Antibody Fv variants against a bacterial HTH luxR-type domain-containing protein

Target, the HTH luxR-type domain-containing protein: MKRKRSKRKVVREDRPKLLSRRESQVVELMGKGLSRAEISDRLGVSRKCVSVFIERARAKFHLKTALQLRHLAFRLEENRKMFLQ

Starting Fv, numbered sequentially along each chain: VH: DVQLQESGPSLVKPSQTLSLTCSVTGDSITSDYWSWIRKFPGNRLEYMGYVDTSGGTYYNPSLKSRISITRDTSKNQYYLDLNSVTTEDTATYYCANIQGEYWGQGTLVTVSA VL: DIVLTQSPATLSVTPGNSVSLSCRASQSVLFVVHWYQQKSHESPRLLIKYAFLRDSGIPSRFRGRGRGTRFRLSINSVETEDFGMYFCQQVYDKPYTFGGGTKLEIK

Co-folded model of the target and the binder:
């Protein structure tokens, strides 16, 4: 039985690519606790676009789930709070 | 293990085209974005541009139409061409992946008559 | 272009002491700042990604903090191999500009 792992190995070996400007904005807002709908409203883009940006950012950090990305985004916000102290 | 190495001339005359090659081993150049960055005398770093996974490019507006970045996927190399150079283009030139995880060793290019 | 201003330009320290290097952006770059070390005759070495994420193999004495326009790199208990140049880079908006650097030297 032939599996598609060789092509997905190229994907899973990809180093994090640079976040786009939009992807960075989405990750920041995730760290502030905004839902996809709230992010959509804030950035003036559709919820489908927000989901695409989330998926791209998740992949660029080599994370398996969007929940893991939200956890990372919360750590980024916590880092900001520590700096302002 | 990913390795990058710059190659090309170390001396270029004013008004000529500076041409450099970055050879990449340990990864396919279609799997990442690849940058050119230069360091001037006095430790100032300038981001010059990149080639993306599809062969698309970005160029720093400061270089206007003087810069071209191309690639050859069969050789796993990408290239810098900088036209109409002046002595102000004297710098150490680096190739790197876009996240800065891997850098070549750098090559000093002097522009002098 | 987003201008990154690093301070101080030179920082003299006795090994074993801790230091903090500053990077200030002319406008918000969110969290999207990388830090590099460059020793004489070497290529830049990535230390920190996205303000606080250490790159693989970077010792825990290197810590990044900050968001928006103000960022710091801390080196706890400086070791002799840490002397050299340190650069910040914003990678939020093109062109991806660098700071002017801080030279860390032995006191």
């Amino acid at each position: 039985m032939k599996r598609k792992r060789s092509k997905r190995k190229v994907v899973r070996e990809d180093r994090p690519k640079l976040l786009s400007r939009r992807e960075s904005q989405v990750v920041e807002l995730m760290g502030k606790g905004l839902s996809r709908a709230e992010i959509s409203d804030r950035l003036g883009v559709s919820r489908k676009c927000v989901s695409v940006f989330i998926e791209r950012a998740r992949a660029k950090f080599h994370l398996k789930t969007a929940l893991q990305l939200r956890h990372l985004a919360f750590r980024l916000e916590e880092n900001r709070k520590m700096f302002l102290q | 293990d990913v390795q990058l190495q710059e190659s090309g001339p170390s001396l270029v005359k004013p008004s000529q085209t500076l041409s450099l090659t970055c050879s990449v081993t340990g990864d396919s150049i279609t799997s990442d974005y690849w940058s050119w960055i230069r360091k001037f005398p006095g430790n100032r770093l300038e981001y010059m541009g990149y080639v993306d996974t599809s062969g698309g490019t970005y160029y720093n507006p400061s270089l206007k139409s003087r810069i071209s970045i191309t690639r050859d996927t069969s050789k796993n190399q990408y290239y810098l061409d900088l036209n109409s150079v002046t002595t102000e283009d004297t710098a150490t030139y680096y190739c790197a992946n876009i996240q800065g995880e891997y850098w070549g060793q750098g090559t000093l290019v002097t522009v002098s008559a | 272009d987003i201008v990154l201003t690093q301070s101080p330009a030179t920082l003299s320290v006795t090994p074993g002491n801790s230091v903090s290097l500053s990077c200030r952006a002319s406008q918000s770059v969110l969290f999207v700042v990388h830090w590099y070390q460059q020793k004489s005759h070497e290529s830049p070495r990535l230390l920190i990604k996205y303000a606080f994420l250490r790159d693989s193999g970077i010792p825990s004495r290197f810590r990044g903090r900050g968001r928006g326009t103000r960022f710091r790199l801390s080196i706890n208990s400086v070791e002799t191999e840490d002397f050299g140049m340190y650069f910040c880079q914003q990678v939020y908006d093109k062109p991806y500009t660098f700071g002017g650097g801080t030279k860390l030297e032995i006191k």

All structures and outcomes here are computed predictions, and none was verified by measurement.

1. Light-chain L53->Y (CDR-L2) was paired with light-chain Y96->R (CDR-L3). L53 had packed against target F61 and L72, and Y96 against target L18. With both introduced, the predicted complex was far weaker than the baseline, the starting design. No reliable binding mode emerged. Crowding from tyrosine or a charge beside leucine could have been responsible.

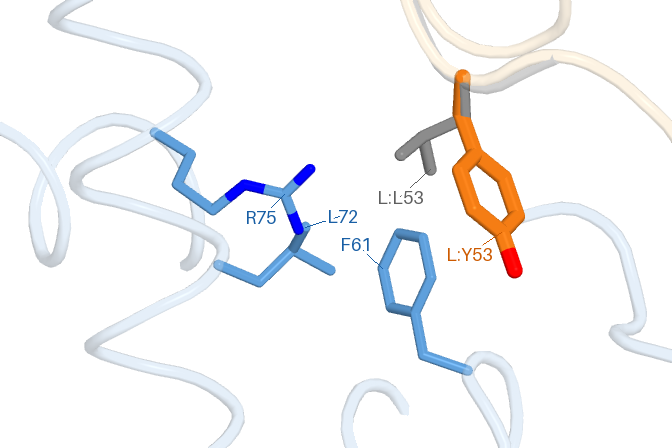
Light-chain L53->Y overlaid on the baseline pose near target F61, L72 and R75, with the old side chain gray, the new one orange and target residues blue. Each close-up shows one of several predicted models, with close polar atoms joined by dashes; the text counts only contacts that most of the models share.

2. Heavy-chain D32->L and Y33->R altered CDR-H1, where D32 had grazed target K17 and Y33 had made no consistent contact. The binder bearing them was predicted to fall far below the baseline. Its placement was uncertain. Removing an acid and adding a base may have suited this lysine- and arginine-rich stretch of the target poorly.

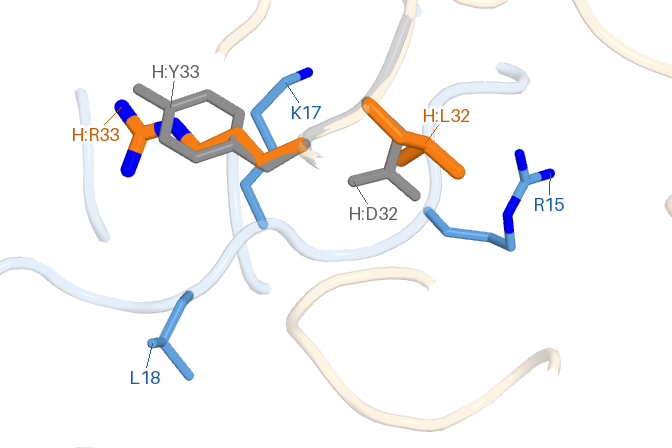
Heavy-chain D32->L and Y33->R overlaid on the baseline pose near target R15, K17 and L18.

3. Heavy-chain I98->Y (CDR-H3) came with light-chain Y50->R (CDR-L2). I98 had rested on target L18; Y50 had hydrogen-bonded to the target L19 backbone and packed against L19 and F61. Note on this pair: predicted affinity dropped sharply. The variant could not be confidently placed, perhaps because arginine replaced a ring against greasy residues, or tyrosine was too bulky at 98.

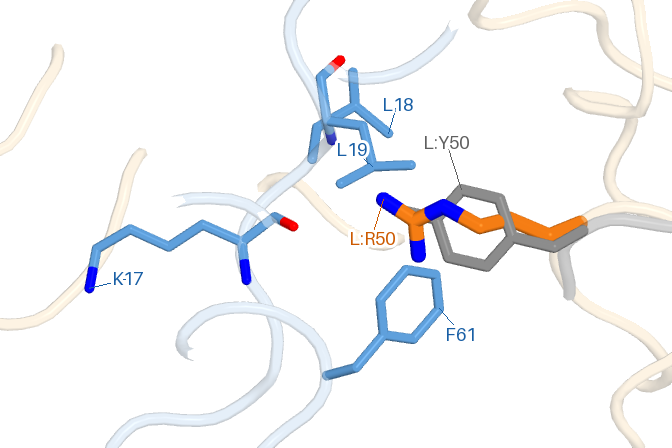
Light-chain Y50->R overlaid on the baseline pose near target K17, L18, L19 and F61.

4. Heavy-chain S31->D was combined with light-chain L30->K (CDR-L1). S31 had brushed target V10 and D14, while L30 had lain against target S24, Q25 and E28. Per the model, the pair probably lowered affinity greatly. No dependable pose was found. Lysine might have paired with E28, but lost leucine packing or repulsion between the new aspartate and D14 may have mattered more.

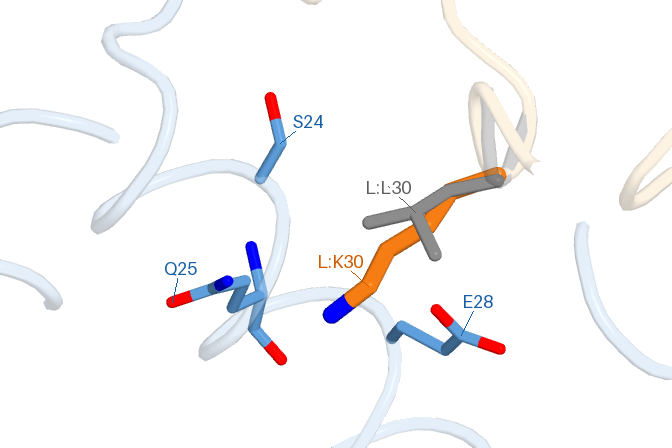
Light-chain L30->K overlaid on the baseline pose near target S24, Q25 and E28.

5. Light-chain F31->L and L53->D came next. F31 had nestled among target L19, S24, V27, E28 and L76, and L53 against target F61 and L72. The computed verdict was much reduced binding. The complex had no trustworthy geometry. Leucine might have underfilled the ring's site, and aspartate would be costly to bury against hydrophobic residues.

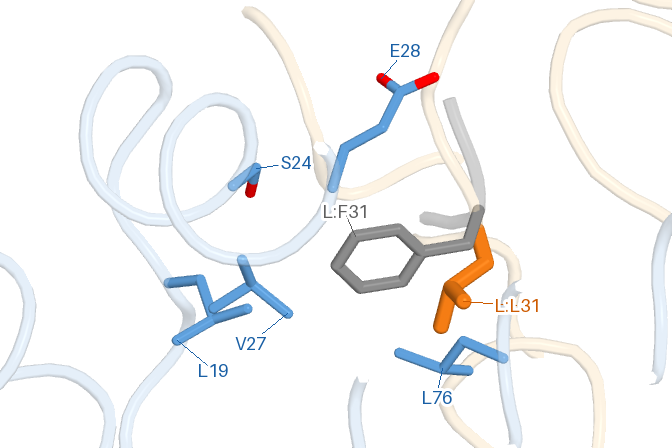
Light-chain F31->L overlaid on the baseline pose near target L19, S24, V27, E28 and L76.

6. Heavy-chain Y33->I and E101->K (CDR-H3) replaced residues with no persistent target contact. When they were introduced, the modelled complex was far weaker. No convincing pose remained, and the contacts did not explain why, though an acid-to-base swap could be unfavorable against so basic a target.

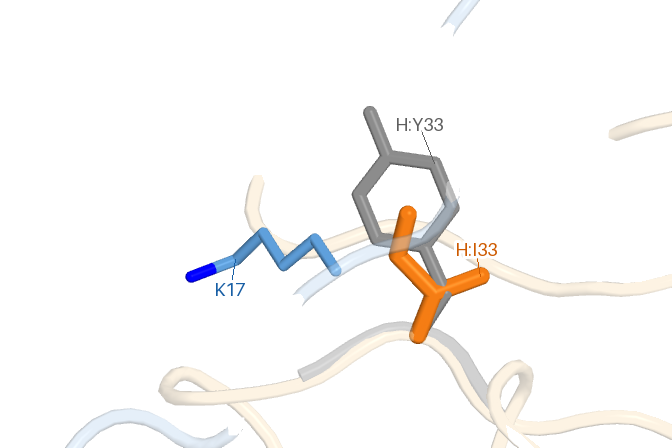
Heavy-chain Y33->I overlaid on the baseline pose near target K17.

7. Light-chain F52->R and L53->N changed CDR-L2. F52 had packed against target R75, L76 and N79, and L53 against target F61 and L72. The binder bearing both was predicted to underperform the baseline badly. Its position was unresolved, plausibly because polar groups now faced a hydrophobic patch and a positive charge approached R75.

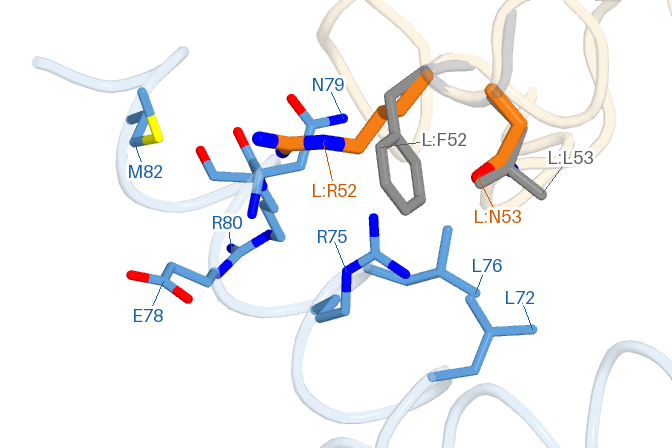
Light-chain F52->R and L53->N overlaid on the baseline pose near target L72, R75, L76, N79 and their neighbors.

8. Heavy-chain D52->S (CDR-H2) accompanied light-chain V32->H (CDR-L1). D52 had lacked a stable contact, and V32 had only skimmed target S24. Note on these mutations: predicted affinity improved greatly, and the variant became the baseline. Heavy-chain S52 and S54 both hydrogen-bonded to target D14, while light-chain H32 packed against target L19 and hydrogen-bonded to S24. Heavy-chain Y33 and I98 gained packing on target R15 and K17 respectively, although heavy-chain Q99 and light-chain L30 lost some. Removing the acid probably let the loop approach D14, and histidine reached further than valine; their contributions were not separated.

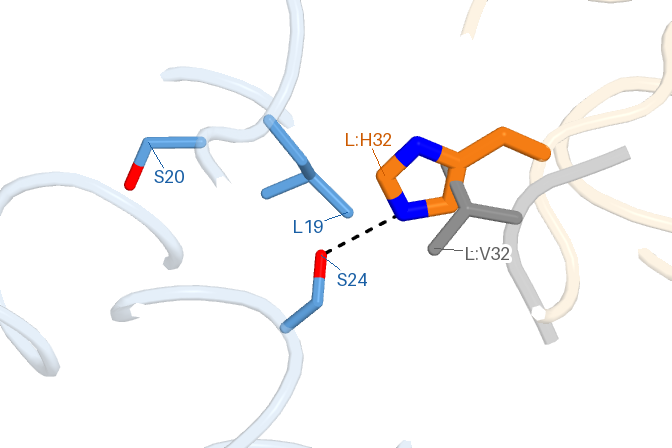
Light-chain V32->H near target L19, S20 and S24.

9. Light-chain A51->V was paired with light-chain Y92->T (CDR-L3). A51 had made no regular contact, and Y92 had hydrogen-bonded to target R21. Per the model, the pair probably boosted affinity, and both were carried forward. V51 grazed target L76 and N79, and T92 merely brushed R21. Light-chain framework residue R67 gained packing on L76 and a hydrogen bond to its backbone. The new side chains' slight contacts explained little, so the benefit may have been indirect.

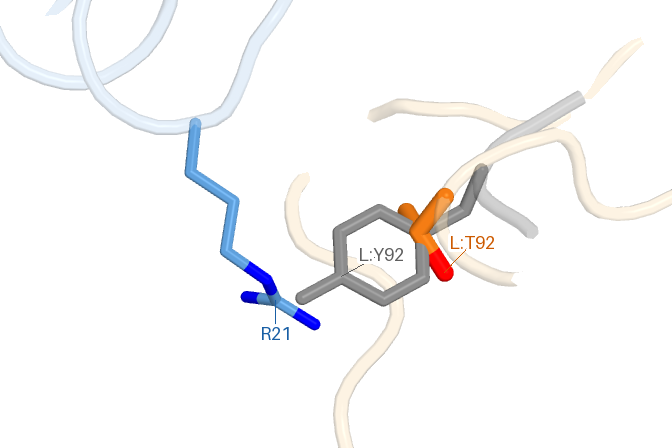
Light-chain Y92->T near target R21.

10. Heavy-chain Y102->T came with light-chain F52->Y. Y102 had not engaged the target consistently, whereas F52 had packed against target R75, L76 and N79. The predicted verdict was reduced binding. T102 stayed unengaged. Y52 hydrogen-bonded to R75 and packed against target L72, but left N79, and light-chain L53 lost L72. Heavy-chain Q99 and E101 gained hydrogen bonds to the target K60 backbone and H62. The hydroxyl may have shifted the ring at a cost that these bonds did not repay.

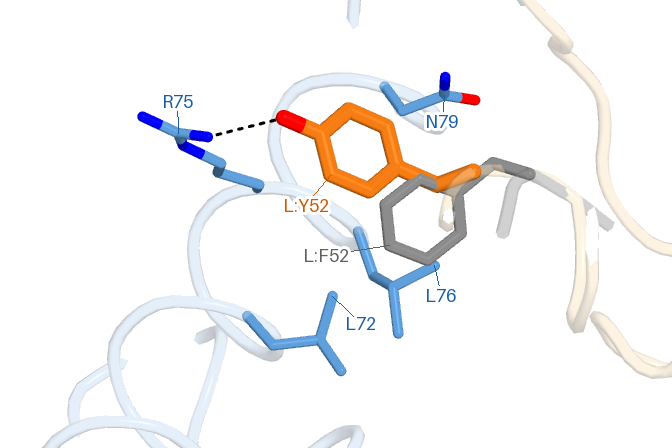
Light-chain F52->Y near target L72, R75, L76 and N79.

11. Light-chain L53->E and Y96->P replaced the residues covering target F61 and L72, and target L18, respectively. With these introduced, the computed complex was far weaker. No credible arrangement was obtained. Glutamate probably suited the nonpolar patch poorly, and proline could have distorted CDR-L3 while uncovering L18.

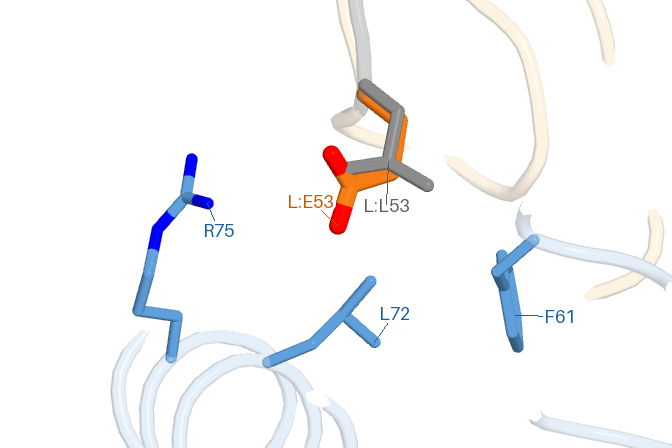
Light-chain L53->E overlaid on the baseline pose near target F61, L72 and R75.

12. Light-chain L30->T and F31->Y altered CDR-L1. L30 by now only brushed target R21 and S24, while F31 packed against target L19, S24, E28 and L76. The binder bearing both was predicted to trail the baseline by a wide margin. T30 grazed S24; Y31 kept the packing and added hydrogen bonds to S24, and heavy-chain E101 bonded to target H62. However, light-chain G66 lost its backbone hydrogen bond to target N79, and light-chain R67 lost its hold on L76. Accommodating the hydroxyl may have displaced this framework segment.

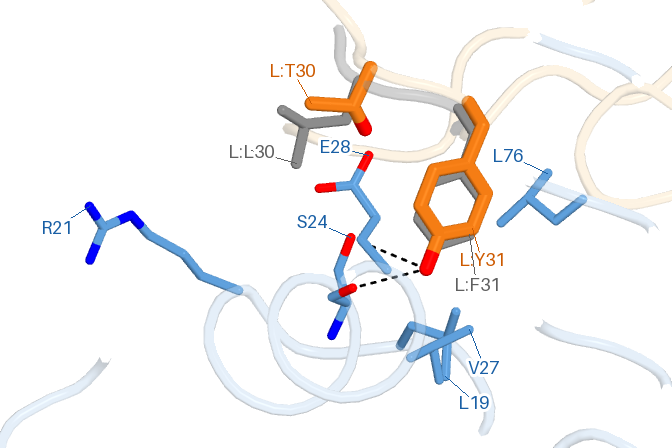
Light-chain L30->T and F31->Y near target L19, R21, S24, V27, E28 and L76.

13. Heavy-chain S31->Q was combined with light-chain F52->Y. S31 had skimmed target R15, and F52 had lain against target R75, L76 and N79. Note on this combination: predicted affinity weakened. Q31 only grazed target K17. Y52 hydrogen-bonded to R75 and the target L72 backbone but again left N79. The same decline with a different partner mutation suggested that tyrosine fitted less well than phenylalanine.

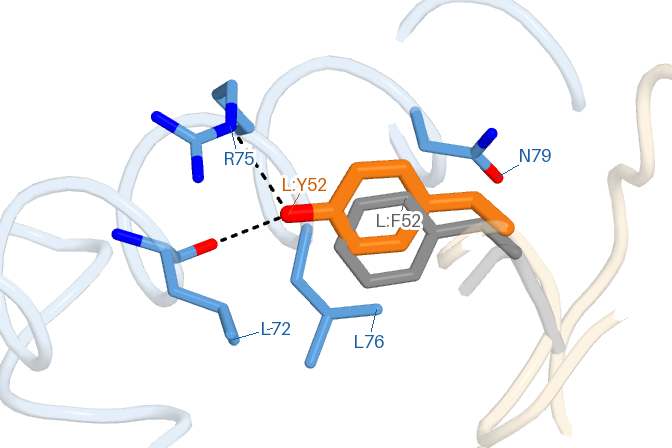
Light-chain F52->Y near target L72, R75, L76 and N79.

14. Heavy-chain Y33->M accompanied light-chain T92->I. Y33 had been resting against target K17, and T92 had scarcely reached target R21. Per the model, the pair probably raised affinity, and it became the baseline. M33 packed against both target P16 and K17, and I92 against R21. Flexible methionine and nonpolar isoleucine plausibly suited the proline ring and the hydrocarbon stems of these basic residues, though neither mutation was tested alone.

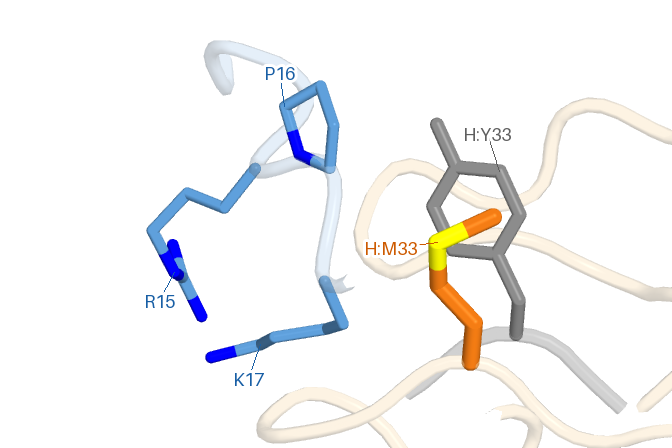
Heavy-chain Y33->M near target R15, P16 and K17.

15. Light-chain F52->L was paired with light-chain I92->Y, which restored the starting tyrosine. F52 had covered target L72, R75, L76 and N79, and I92 had packed against target R21. The modelled verdict was reduced binding. Y92 packed against and hydrogen-bonded to R21, but L52 no longer reached L72. Leucine may have been too small to span the patch.

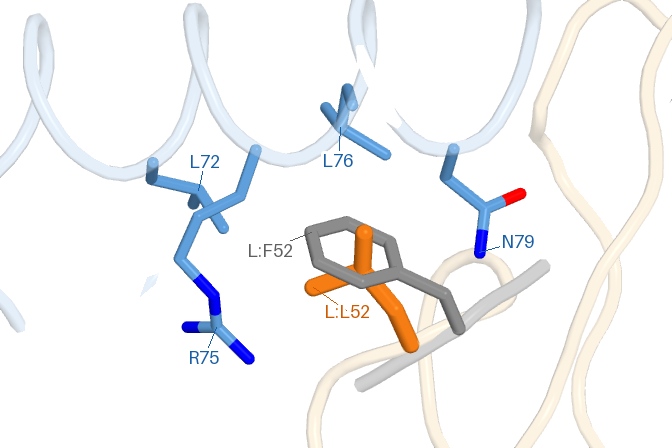
Light-chain F52->L near target L72, R75, L76 and N79.

16. Heavy-chain S52->W and I98->W were made together. S52 had hydrogen-bonded to target D14, and I98 had packed against target L18. When they were introduced, the predicted complex was much weaker. W98 spread over target P16, K17 and L18, but W52 gave up the D14 bond and only brushed target E13. Heavy-chain T30 and T53 lost hydrogen bonds to target R15, and heavy-chain M33 lost K17. The bulky rings probably pushed the target loop away.

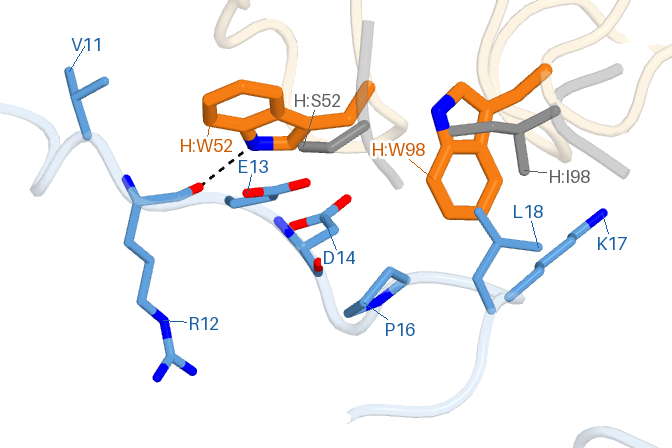
Heavy-chain S52->W and I98->W near target V11 to D14 and P16 to L18.

17. Light-chain K49->H, in the framework, came with light-chain F52->L. K49 had grazed target H62, and F52 had covered target L72, R75, L76 and N79. The binder bearing them was predicted to underperform the baseline. H49 made no lasting contact, and L52 again missed L72. Light-chain G64 lost its backbone hydrogen bond to N79, and light-chain R67 released L76. The repeated decline pointed to leucine at 52, although H49 may have contributed.

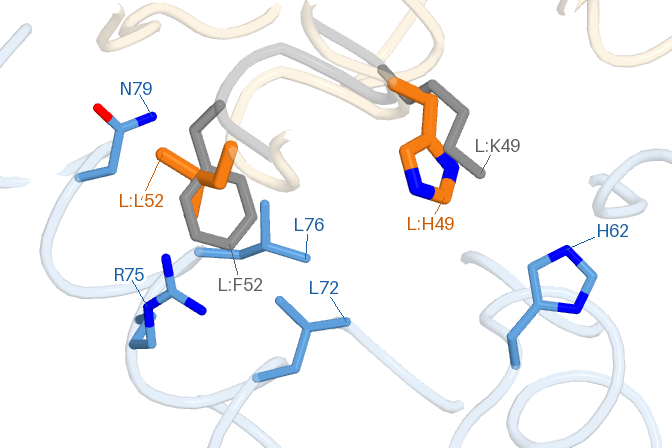
Light-chain K49->H and F52->L near target H62, L72, R75, L76 and N79.

The best design was variant 14, predicted to bind far better than the start. It carried heavy-chain Y33->M and D52->S and light-chain V32->H, A51->V and Y92->I.

Final sequence: VH: DVQLQESGPSLVKPSQTLSLTCSVTGDSITSDMWSWIRKFPGNRLEYMGYVSTSGGTYYNPSLKSRISITRDTSKNQYYLDLNSVTTEDTATYYCANIQGEYWGQGTLVTVSA VL: DIVLTQSPATLSVTPGNSVSLSCRASQSVLFHVHWYQQKSHESPRLLIKYVFLRDSGIPSRFRGRGRGTRFRLSINSVETEDFGMYFCQQVIDKPYTFGGGTKLEIK

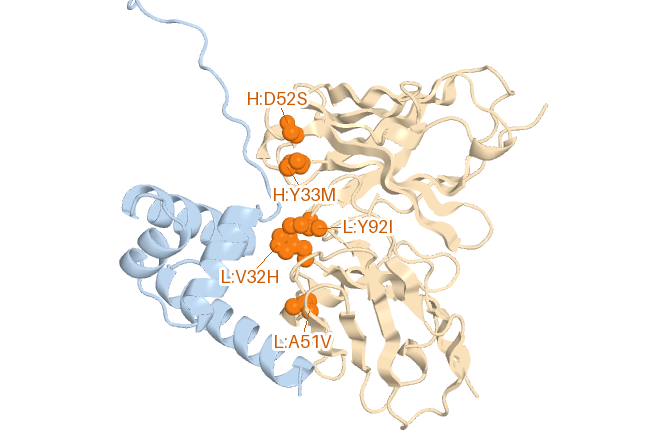
The final complex, with the target pale blue, the binder pale orange and side chains differing from the start as orange spheres.

The predictions favored hydrophobic light-chain contacts on the target's helices and adjoining loop: F31 against target L19 and L76, Y50 against L19 and F61, F52 across L72, R75, L76 and N79, and L53 against F61 and L72. Light-chain H32 supplied packing and a hydrogen bond to target S24. Target L18 was enclosed by heavy-chain I98 and light-chain V91 and Y96, while target R21 took packing from light-chain I92 and a salt bridge from light-chain D93. The light-chain framework also mattered, with R67 salt-bridging target E28, the G64 and G66 backbone bonding to N79, and R65, R70 and R72 packing against F83.

Along the target's D14 to K17 loop, the predictions favored small hydroxyl-bearing residues at heavy-chain 52 to 54 and flexible, nonpolar methionine at heavy-chain 33. They disfavored charges on the hydrophobic patches, added positive charge, paired tryptophans at heavy-chain 52 and 98, and replacement of light-chain F31 or F52, even by tyrosine with its extra hydrogen bonds. Because mutations always came in pairs, these single-position preferences remained inferences.